Tuning a minibinder against a Nitrosotalea FxLYD domain-containing protein

The binder covers a surface made mostly of beta strands, with a little loop at the margins, where aromatic and aliphatic side chains lie among polar and charged ones. That surface belongs to an FxLYD domain-containing protein from Nitrosotalea, and the sequence here may be just one domain of it. The binder is a helical miniprotein of 68 residues. All structures and binding effects below are computed predictions, so none should be taken as an experimental result.

Target sequence: MPTFSFSNMTCTEGVGNVLLTGQFNNNDTFYSVIFLKMLIQDKNGNDLATGYGNISDIKPHESKIFHAITRFSGSFSSCTVQVDNVIPK

Starting binder: NSILTAILILLLKEGFSPEEIKKEYEEMAKELGIFTEHNKKIFYEALDEVFDTPEEKDPAVFKKLDKQ

Backbone model:
């Protein structure tokens, strides 16, 4: 079982932004903050923009809805997220 | 509110001044449909806290904003 996992992720194009909404699943210890880095990419896998988000006070075996956002206008092919840094409790 | 926290982190990473962050926040919040007086108040309070002690501001401000 992975330490952290993401599920039910959706990217929504707005005017001048892309909002990523998803579920974060903590299979590890208590974390005060999980910092997230979001990437959007073209069809060739080139990075087009970087976004950011966070999750606060997440208990062992807890799942929380999170958001990440980037400023971007144009076409993109993929929208991904990864853990950037963590602050344990 | 985790959307507000995400916006704050993004705008800080872009290196904007506090006044530029306020302007960009208002544009983004309107576009996202979350531009309310409550959200503005809590976002501006968090922004002021970040810039009062910039080298020491860390996750606590984002955690506090996230809970609002």
């Amino acid at each position: 079982m992975p330490t952290f996992s993401f599920s039910n992720m959706t990217c929504t194009e707005g005017v001048g932004n892309v909002l990523l909404t998803g579920q974060f699943n903590n299979n590890d210890t208590f974390y005060s903050v999980i910092f997230l880095k979001m990437l959007i990419q073209d069809k060739n896998g080139n990075d087009l923009a970087t976004g950011y988000g966070n999750i606060s006070d997440i208990k062992p075996h807890e799942s929380k809805i999170f958001h990440a956002i980037t400023r971007f206008s144009g076409s993109f092919s993929s929208c991904t997220v990864q853990v950037d840094n963590v602050i344990p409790k | 509110n985790s959307i507000l926290t995400a916006i704050l982190i993004l705008l800080l990473k872009e290196g904007f001044s506090p006044e530029e962050i306020k302007k960009e926040y208002e544009e983004m919040a309107k576009e996202l449909g979350i531009f309310t007086e409550h959200n503005k108040k809590i976002f501006y309070e968090a922004l002021d806290e970040v810039f009062d002690t910039p080298e020491e501001k860390d996750p606590a401000v984002f955690k506090k904003l996230d809970k609002q």

At the start, binder helix 1 lies across the target's Phe35, Tyr52, Asn54, His67, Ile69, Thr70 and Arg71. Helix 2 meets target Val15, Ile69 and Arg71, while helix 4 reaches target Ser32, Val33, Phe35, Ser56, Asp57 and Ile87. Each trial makes one or more replacements in the current lead, meaning the best binder so far, and is judged against it.

Trial 1 is K57E, at a helix 4 lysine with no lasting contact to the target. Predicted affinity falls sharply, and the variant cannot be placed reliably on the target. The contacts offer no explanation, but the binder's sequence suggests one: Lys57 sits among Glu55, Glu56 and Asp58, so the replacement creates an unbroken acidic run whose repulsion may unsettle the start of the helix.

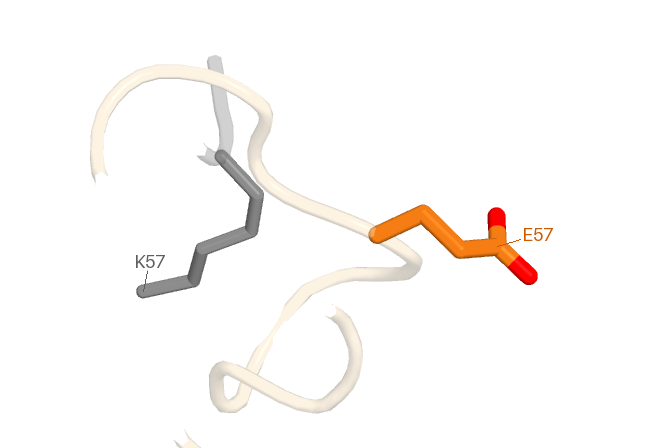
K57E overlaid on the earlier pose, with the old side chain gray and the new one orange; target residues, blue in close-ups, are too distant to appear. Only one of the repeated predictions is pictured each time, with dashes for its possible hydrogen bonds; some don't hold up in repeat predictions, and the text doesn't count them.

Trial 2 makes F35D in a binder loop, where the phenylalanine does not engage the target. The variant comes out ahead in the prediction and becomes the current lead. Asp35 stays off the target too, so the benefit is probably indirect. Aspartate often suits loops and exposure to water better than an aromatic ring does, which may apply here.

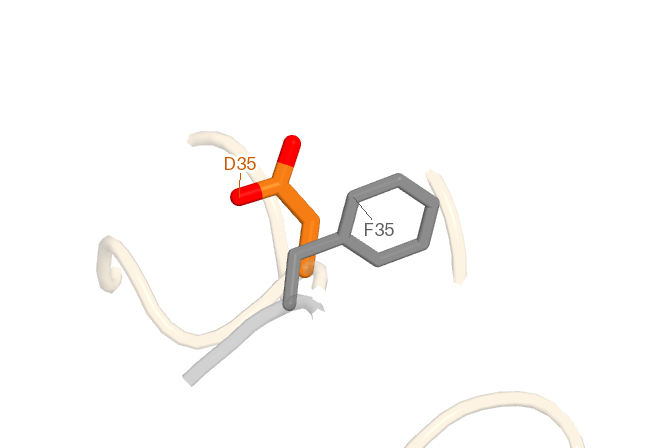
F35D, with no target residue near enough to draw.

Trial 3 combines I3V/K13L in helix 1. In the current lead, Ile3 rests against target Leu19 and His67, while Lys13 lies against target Tyr52 and forms a salt bridge with target Asp84. The modelled interaction gets weaker. Val3 keeps His67 but not Leu19, and Leu13 keeps Tyr52 but has no charge to offer Asp84. Either loss could be responsible.

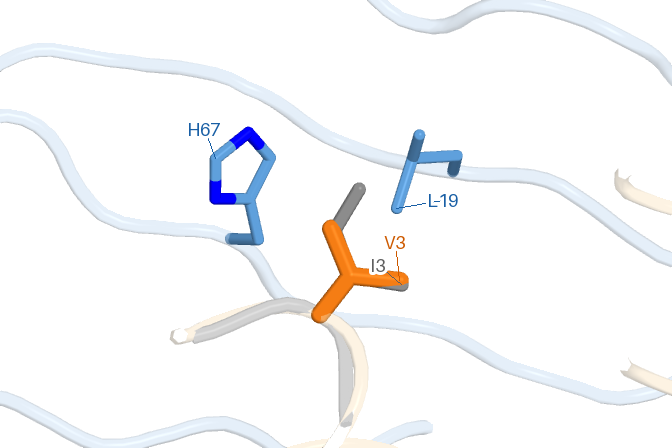
I3V beside target Leu19 and His67.

Trial 4, K13P/F62H, changes the same lysine along with helix 4's Phe62, which leans on the target's Phe35. This is expected to be a much weaker binder, and no dependable bound structure emerges. Proline lacks the backbone NH that a helix needs for hydrogen bonding, and histidine is a more polar partner for a phenyl ring. Both are plausible costs, and this trial cannot separate them.

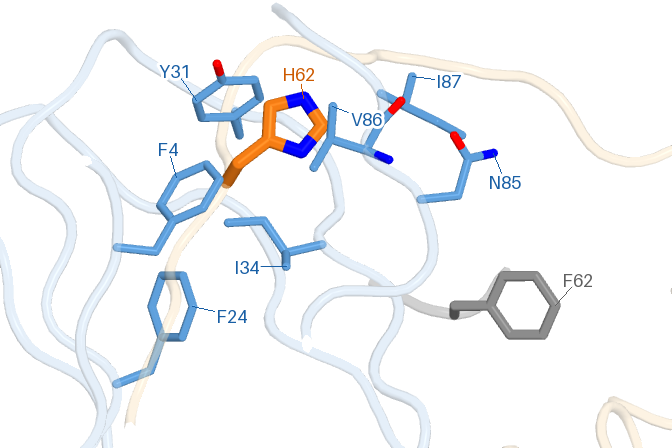
F62H overlaid on the earlier pose, with target residues including Tyr31, Ile34 and Ile87.

Trial 5 brings E24Y/M28E to helix 2. Glu24 pairs with the charge of target Arg71, and Met28 lies against target Ile69 and Arg71. The variant comes out far behind in the prediction, with its position on the target uncertain. Together the replacements remove an acidic partner for the arginine and put a charge beside a hydrophobic isoleucine, which probably mismatches this patch.

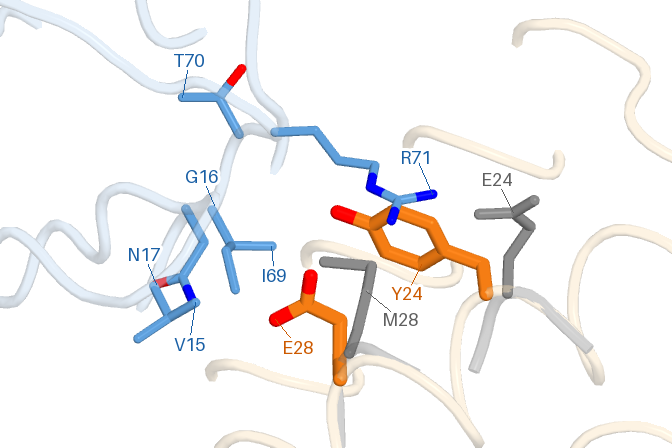
E24Y/M28E overlaid on the earlier pose, near target Val15, Asn17, Ile69 and Arg71.

Trial 6 applies K57E to the current lead, which now carries Asp35 and whose Lys57 still has no regular target partner. The replacement is again predicted to be very harmful, leaving no trustworthy binding arrangement. The loop change does not appear to relieve the suspected crowding of negative charge.

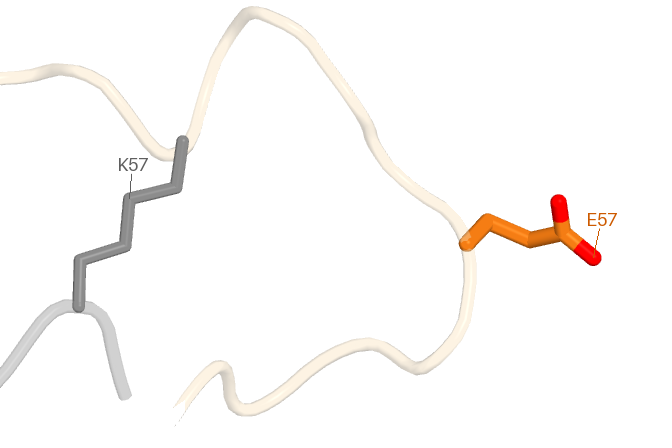
K57E overlaid on the earlier pose, with no target residue within drawing range.

Trial 7 is K57E/D58W, at neighboring helix 4 positions that both lack a persistent target contact. Predicted affinity rises, and both replacements pass into the current lead. Neither new side chain settles against the target, and binder Lys63 loses its contact with target Val33, so the contacts do not explain the gain. The only difference from trial 6 is D58W, which therefore accounts for the recovery when Glu57 is present. It may work by shortening the acidic run, though its effect alongside Lys57 is untested.

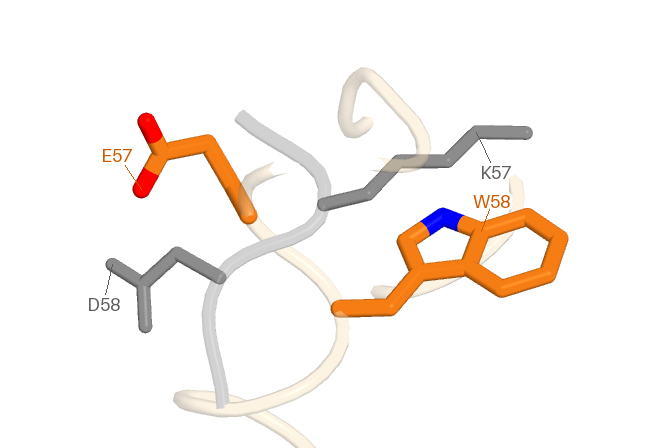
K57E/D58W, with no target residue close enough to show.

Trial 8 makes L10V/K63L. Leu10 in helix 1 touches target Tyr52, Ile69, Thr70 and Arg71. Lys63 in helix 4 hydrogen-bonds to target Ser32, lies along Ser56 and forms a salt bridge with Asp57. The modelled interaction gets much weaker. Val10 reaches only Tyr52 and Ile69, and Leu63 keeps only Ser56. Binder Leu11 and Glu14 now rest on target Arg71, while binder Ile3 and Leu32 lose target Leu19 and Ile69, respectively. Losing the lysine's polar bonds is a plausible cause, but the valine, which favors helices less than leucine does, may contribute.

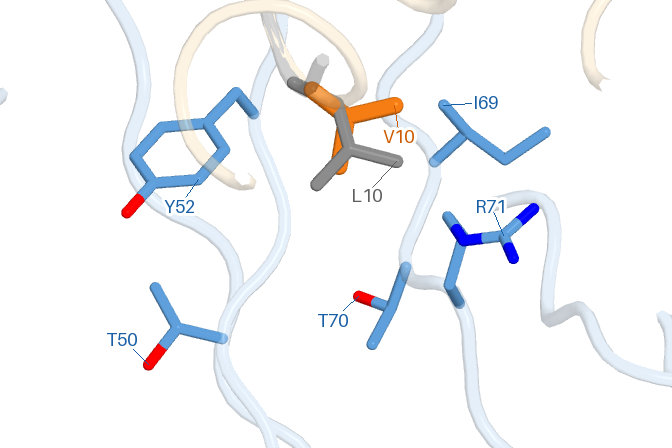
L10V among target Thr50, Tyr52, Ile69, Thr70 and Arg71.

Trial 9 is T53L, at a binder loop threonine that has no settled contact with the target. Predicted affinity falls. Leu53 gains no partner, and binder Ile3 slips away from target Leu19. Threonine just ahead of a helix often caps it with its hydroxyl, so leucine may remove some internal support, although the contacts cannot confirm that.

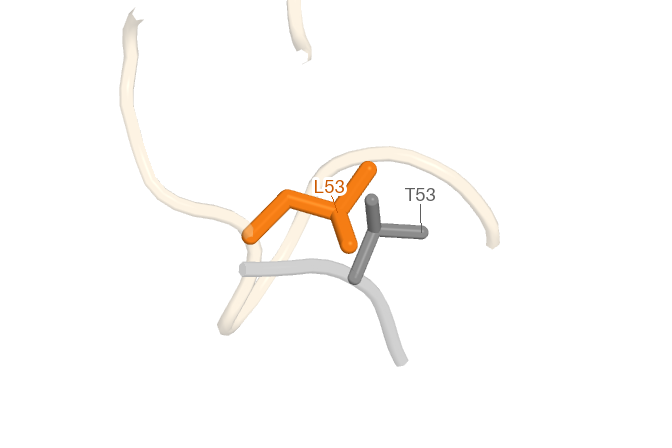
T53L, with no target residue near enough to appear.

Trial 10 introduces T5H/L10Q/P59F/K63H. Thr5 touches target Asn54, Leu10 spans the target patch around Tyr52 and Ile69, Pro59 meets target Phe35 and Ile87, and Lys63 holds target Ser32, Ser56 and Asp57. The set is predicted to be very harmful. His5 only grazes Asn54, Gln10 keeps just Thr70, Phe59 shifts to target Val33, and His63 is left with a hydrogen bond to Asp57. Binder Ile9 and Phe62 both lose target Phe35, and binder Leu32 loses Ile69. New contacts from binder Glu14 and Phe16 to target Arg71 apparently cannot offset this broad loss of hydrophobic contact, for which no single replacement can be blamed.

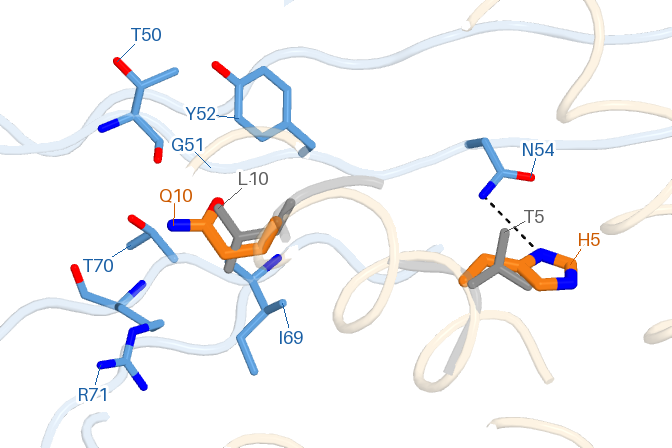
T5H/L10Q with target residues including Tyr52, Asn54, Ile69 and Thr70.

Trial 11 introduces I3V/F16L/P18K/A60L. Ile3 contacts target Leu19 and His67, whereas Phe16 in a loop, Pro18 in helix 2 and Ala60 in helix 4 have no consistent target partners. The result is expected to be a stronger binder, and all four replacements join the current lead. Val3 retains His67 alone, Leu16 brushes target Arg71, and binder Glu24 now nestles against that arginine. These modest changes do not identify the source of the gain. I3V also appears in trial 3, so valine is evidently tolerable here, but it is not shown to help.

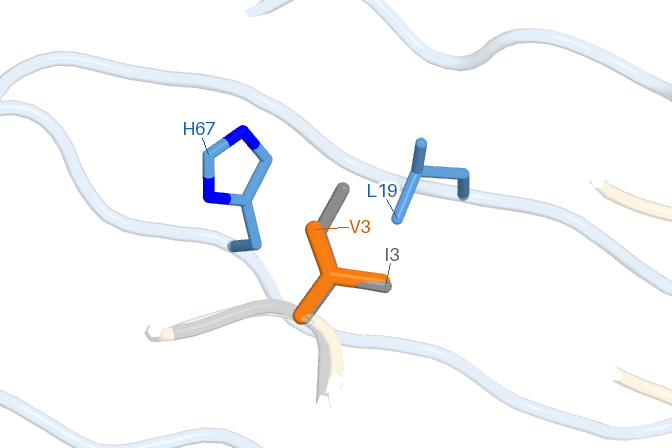
I3V next to target Leu19 and His67.

Trial 12 is L11H, at a helix 1 leucine in only glancing contact with target Arg71. Predicted affinity stays about level, and the current lead is retained. His11 hydrogen-bonds to Arg71 and binder Ala6 gains contact with target Ile69, but binder Glu24 no longer lies snugly against the arginine. The gains and the loss may simply cancel.

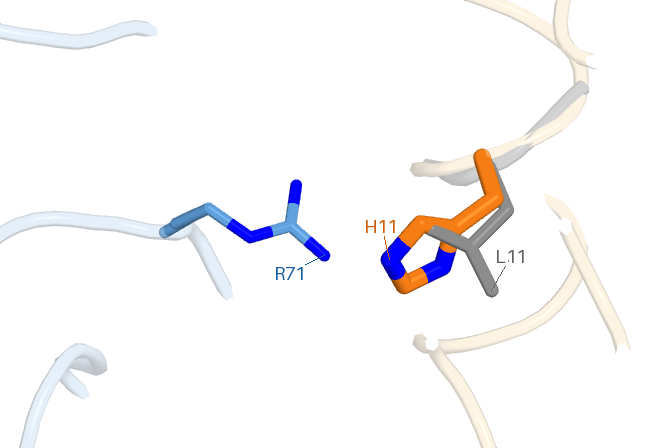
L11H beside target Arg71.

Trial 13 makes V3T, where the valine rests on target His67. The variant comes out behind in the prediction. Thr3 hardly reaches the histidine. Threonine has nearly the shape of valine, with a hydroxyl in place of a methyl, so the result suggests that this spot prefers a nonpolar surface against the ring.

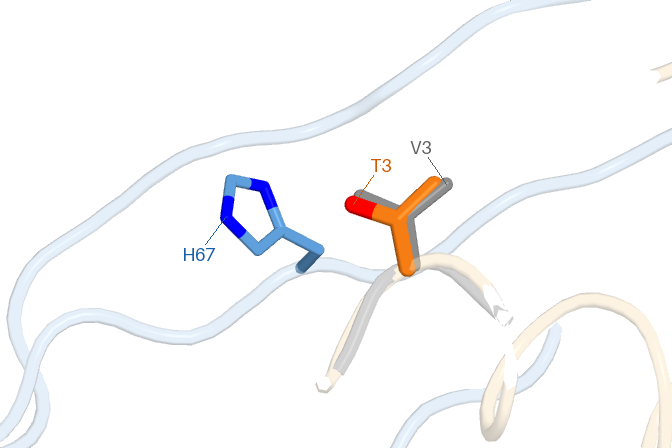
V3T beside target His67.

Trial 14 is L10H. In the current lead, Leu10 sits against target Tyr52, Ile69 and Thr70. Predicted affinity falls steeply. His10 keeps Thr70 and hydrogen-bonds to the backbone of target Arg71, but gives up Tyr52 and Ile69. Binder Glu14 loses its salt bridge to Arg71, Glu24 its close fit against that residue, and Thr5 its contact with target Asn54. The new bond seems to come at the expense of the surrounding interface.

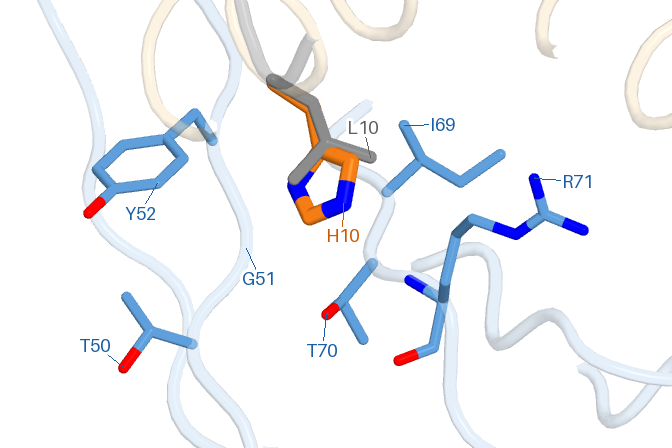
L10H with target residues including Tyr52, Ile69, Thr70 and Arg71.

Trial 15, L10S, replaces the same leucine over target Tyr52, Ile69 and Thr70. It is predicted to be essentially harmless, with no gain to carry forward. Ser10 hydrogen-bonds to the backbone of Tyr52 and Ile69. Binder Ala6 picks up target Ala68, and Thr5 loses target Asn54. A small hydroxyl can apparently trade leucine's nonpolar contact for backbone bonds to the same residues, while leaving the salt bridges to target Arg71 intact.

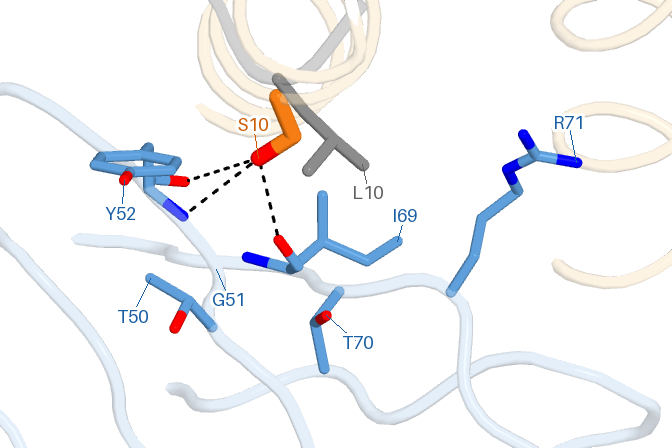
L10S with target residues including Gly51, Tyr52, Ile69 and Thr70.

Trial 16 is A6Y. This helix 1 alanine lightly touches two target stretches, Tyr52 to Asn54 and His67 to Ile69. The variant is expected to be a far weaker binder, and it has no credible docked position. The alanine's light contacts probably mark a tight approach between helix and strands, with no room for a tyrosine ring.

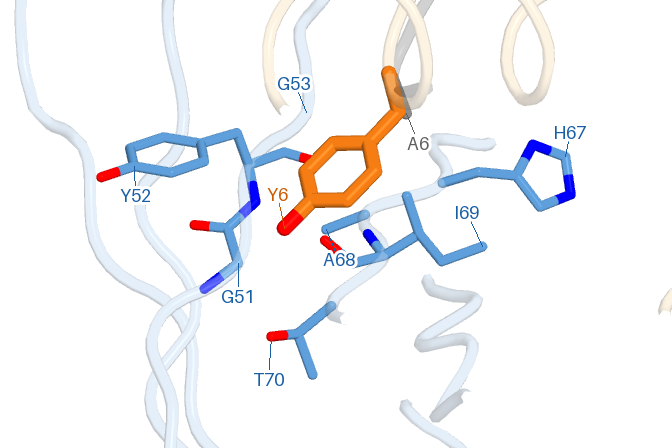
A6Y overlaid on the earlier pose, near target Tyr52, Gly53, His67, Ala68 and Ile69.

Trial 17, A6K/K63R, changes that alanine together with the lysine that engages target Ser32, Ser56 and Asp57. The modelled interaction becomes far weaker, and the bound arrangement is unresolved. Arginine preserves the positive charge at position 63, so crowding by Lys6 is the likelier cause and would fit the tyrosine result. An effect of K63R cannot be excluded.

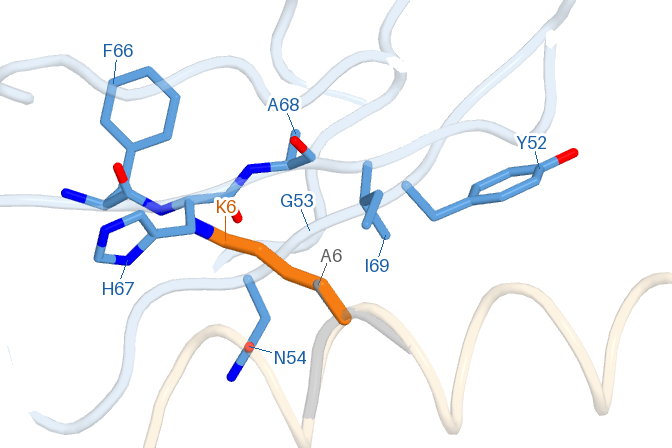
A6K overlaid on the earlier pose, near target Tyr52, Gly53, Asn54, His67 and Ile69.

Trial 18 makes L10F, again at the leucine touching target Tyr52, Ile69 and Thr70. It comes out roughly even in the prediction, so leucine stays. Phe10 contacts Tyr52, Thr70 and Arg71 of the target. The arginine loses its salt bridge with binder Glu14 and its close contact with Glu24, but gains salt bridges to binder Glu27 and Glu31. Keeping Tyr52 covered and finding Arg71 new partners may be why phenylalanine is tolerated where histidine is not.

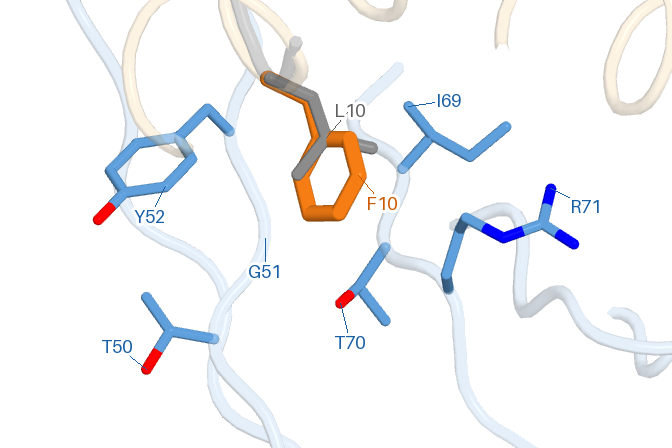
L10F with target residues including Tyr52, Ile69, Thr70 and Arg71.

The best design overall is the one from trial 11, carrying I3V/F16L/P18K/F35D/K57E/D58W/A60L. Its predicted affinity is far above that of the starting binder, and its interface is modelled with confidence.

Final binder: NSVLTAILILLLKEGLSKEEIKKEYEEMAKELGIDTEHNKKIFYEALDEVFDTPEEEWPLVFKKLDKQ

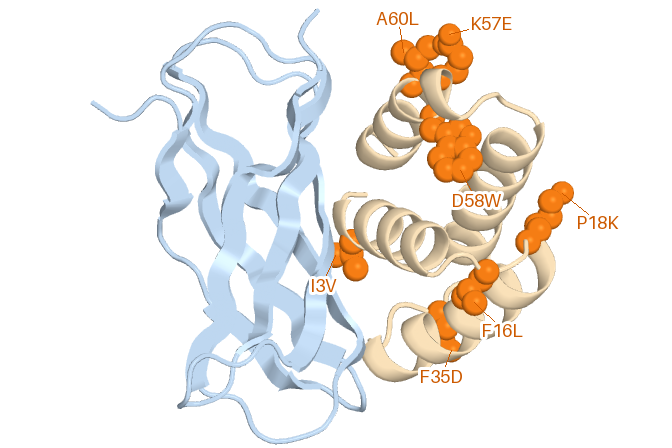
The whole final complex, with the target pale blue, the binder pale orange and side chains that differ from the start as orange spheres.

The predictions favor a binder whose helix 1 lies close against the target strands. That means a small residue such as alanine at position 6 and a nonpolar one at position 3, against target His67. Binder Leu10 covers target Tyr52 and Ile69, and serine or phenylalanine does about as well by other means, whereas histidine is strongly disfavored. Binder Ile7, Met28 and Leu32 add hydrophobic cover over target Ile69, as Ile9, Pro59 and Phe62 do over target Phe35, though none of these is tested alone.

Around that core, the favored design matches charges: binder Glu14 and Glu24 face target Arg71, and binder Lys63 and Lys67 face target Asp57. The predictions argue against bulk at position 6 and leucine at loop position 53. On the less direct evidence of combined replacements, they also argue against proline within helix 1, a charge at position 28 and removal of the salt bridges at 24 and 63. Most of the retained replacements make little or no target contact, so the binder's other surfaces deserve attention too: the predictions favor aspartate over phenylalanine at position 35, and accept Glu57 only where the neighboring Asp58 has become tryptophan.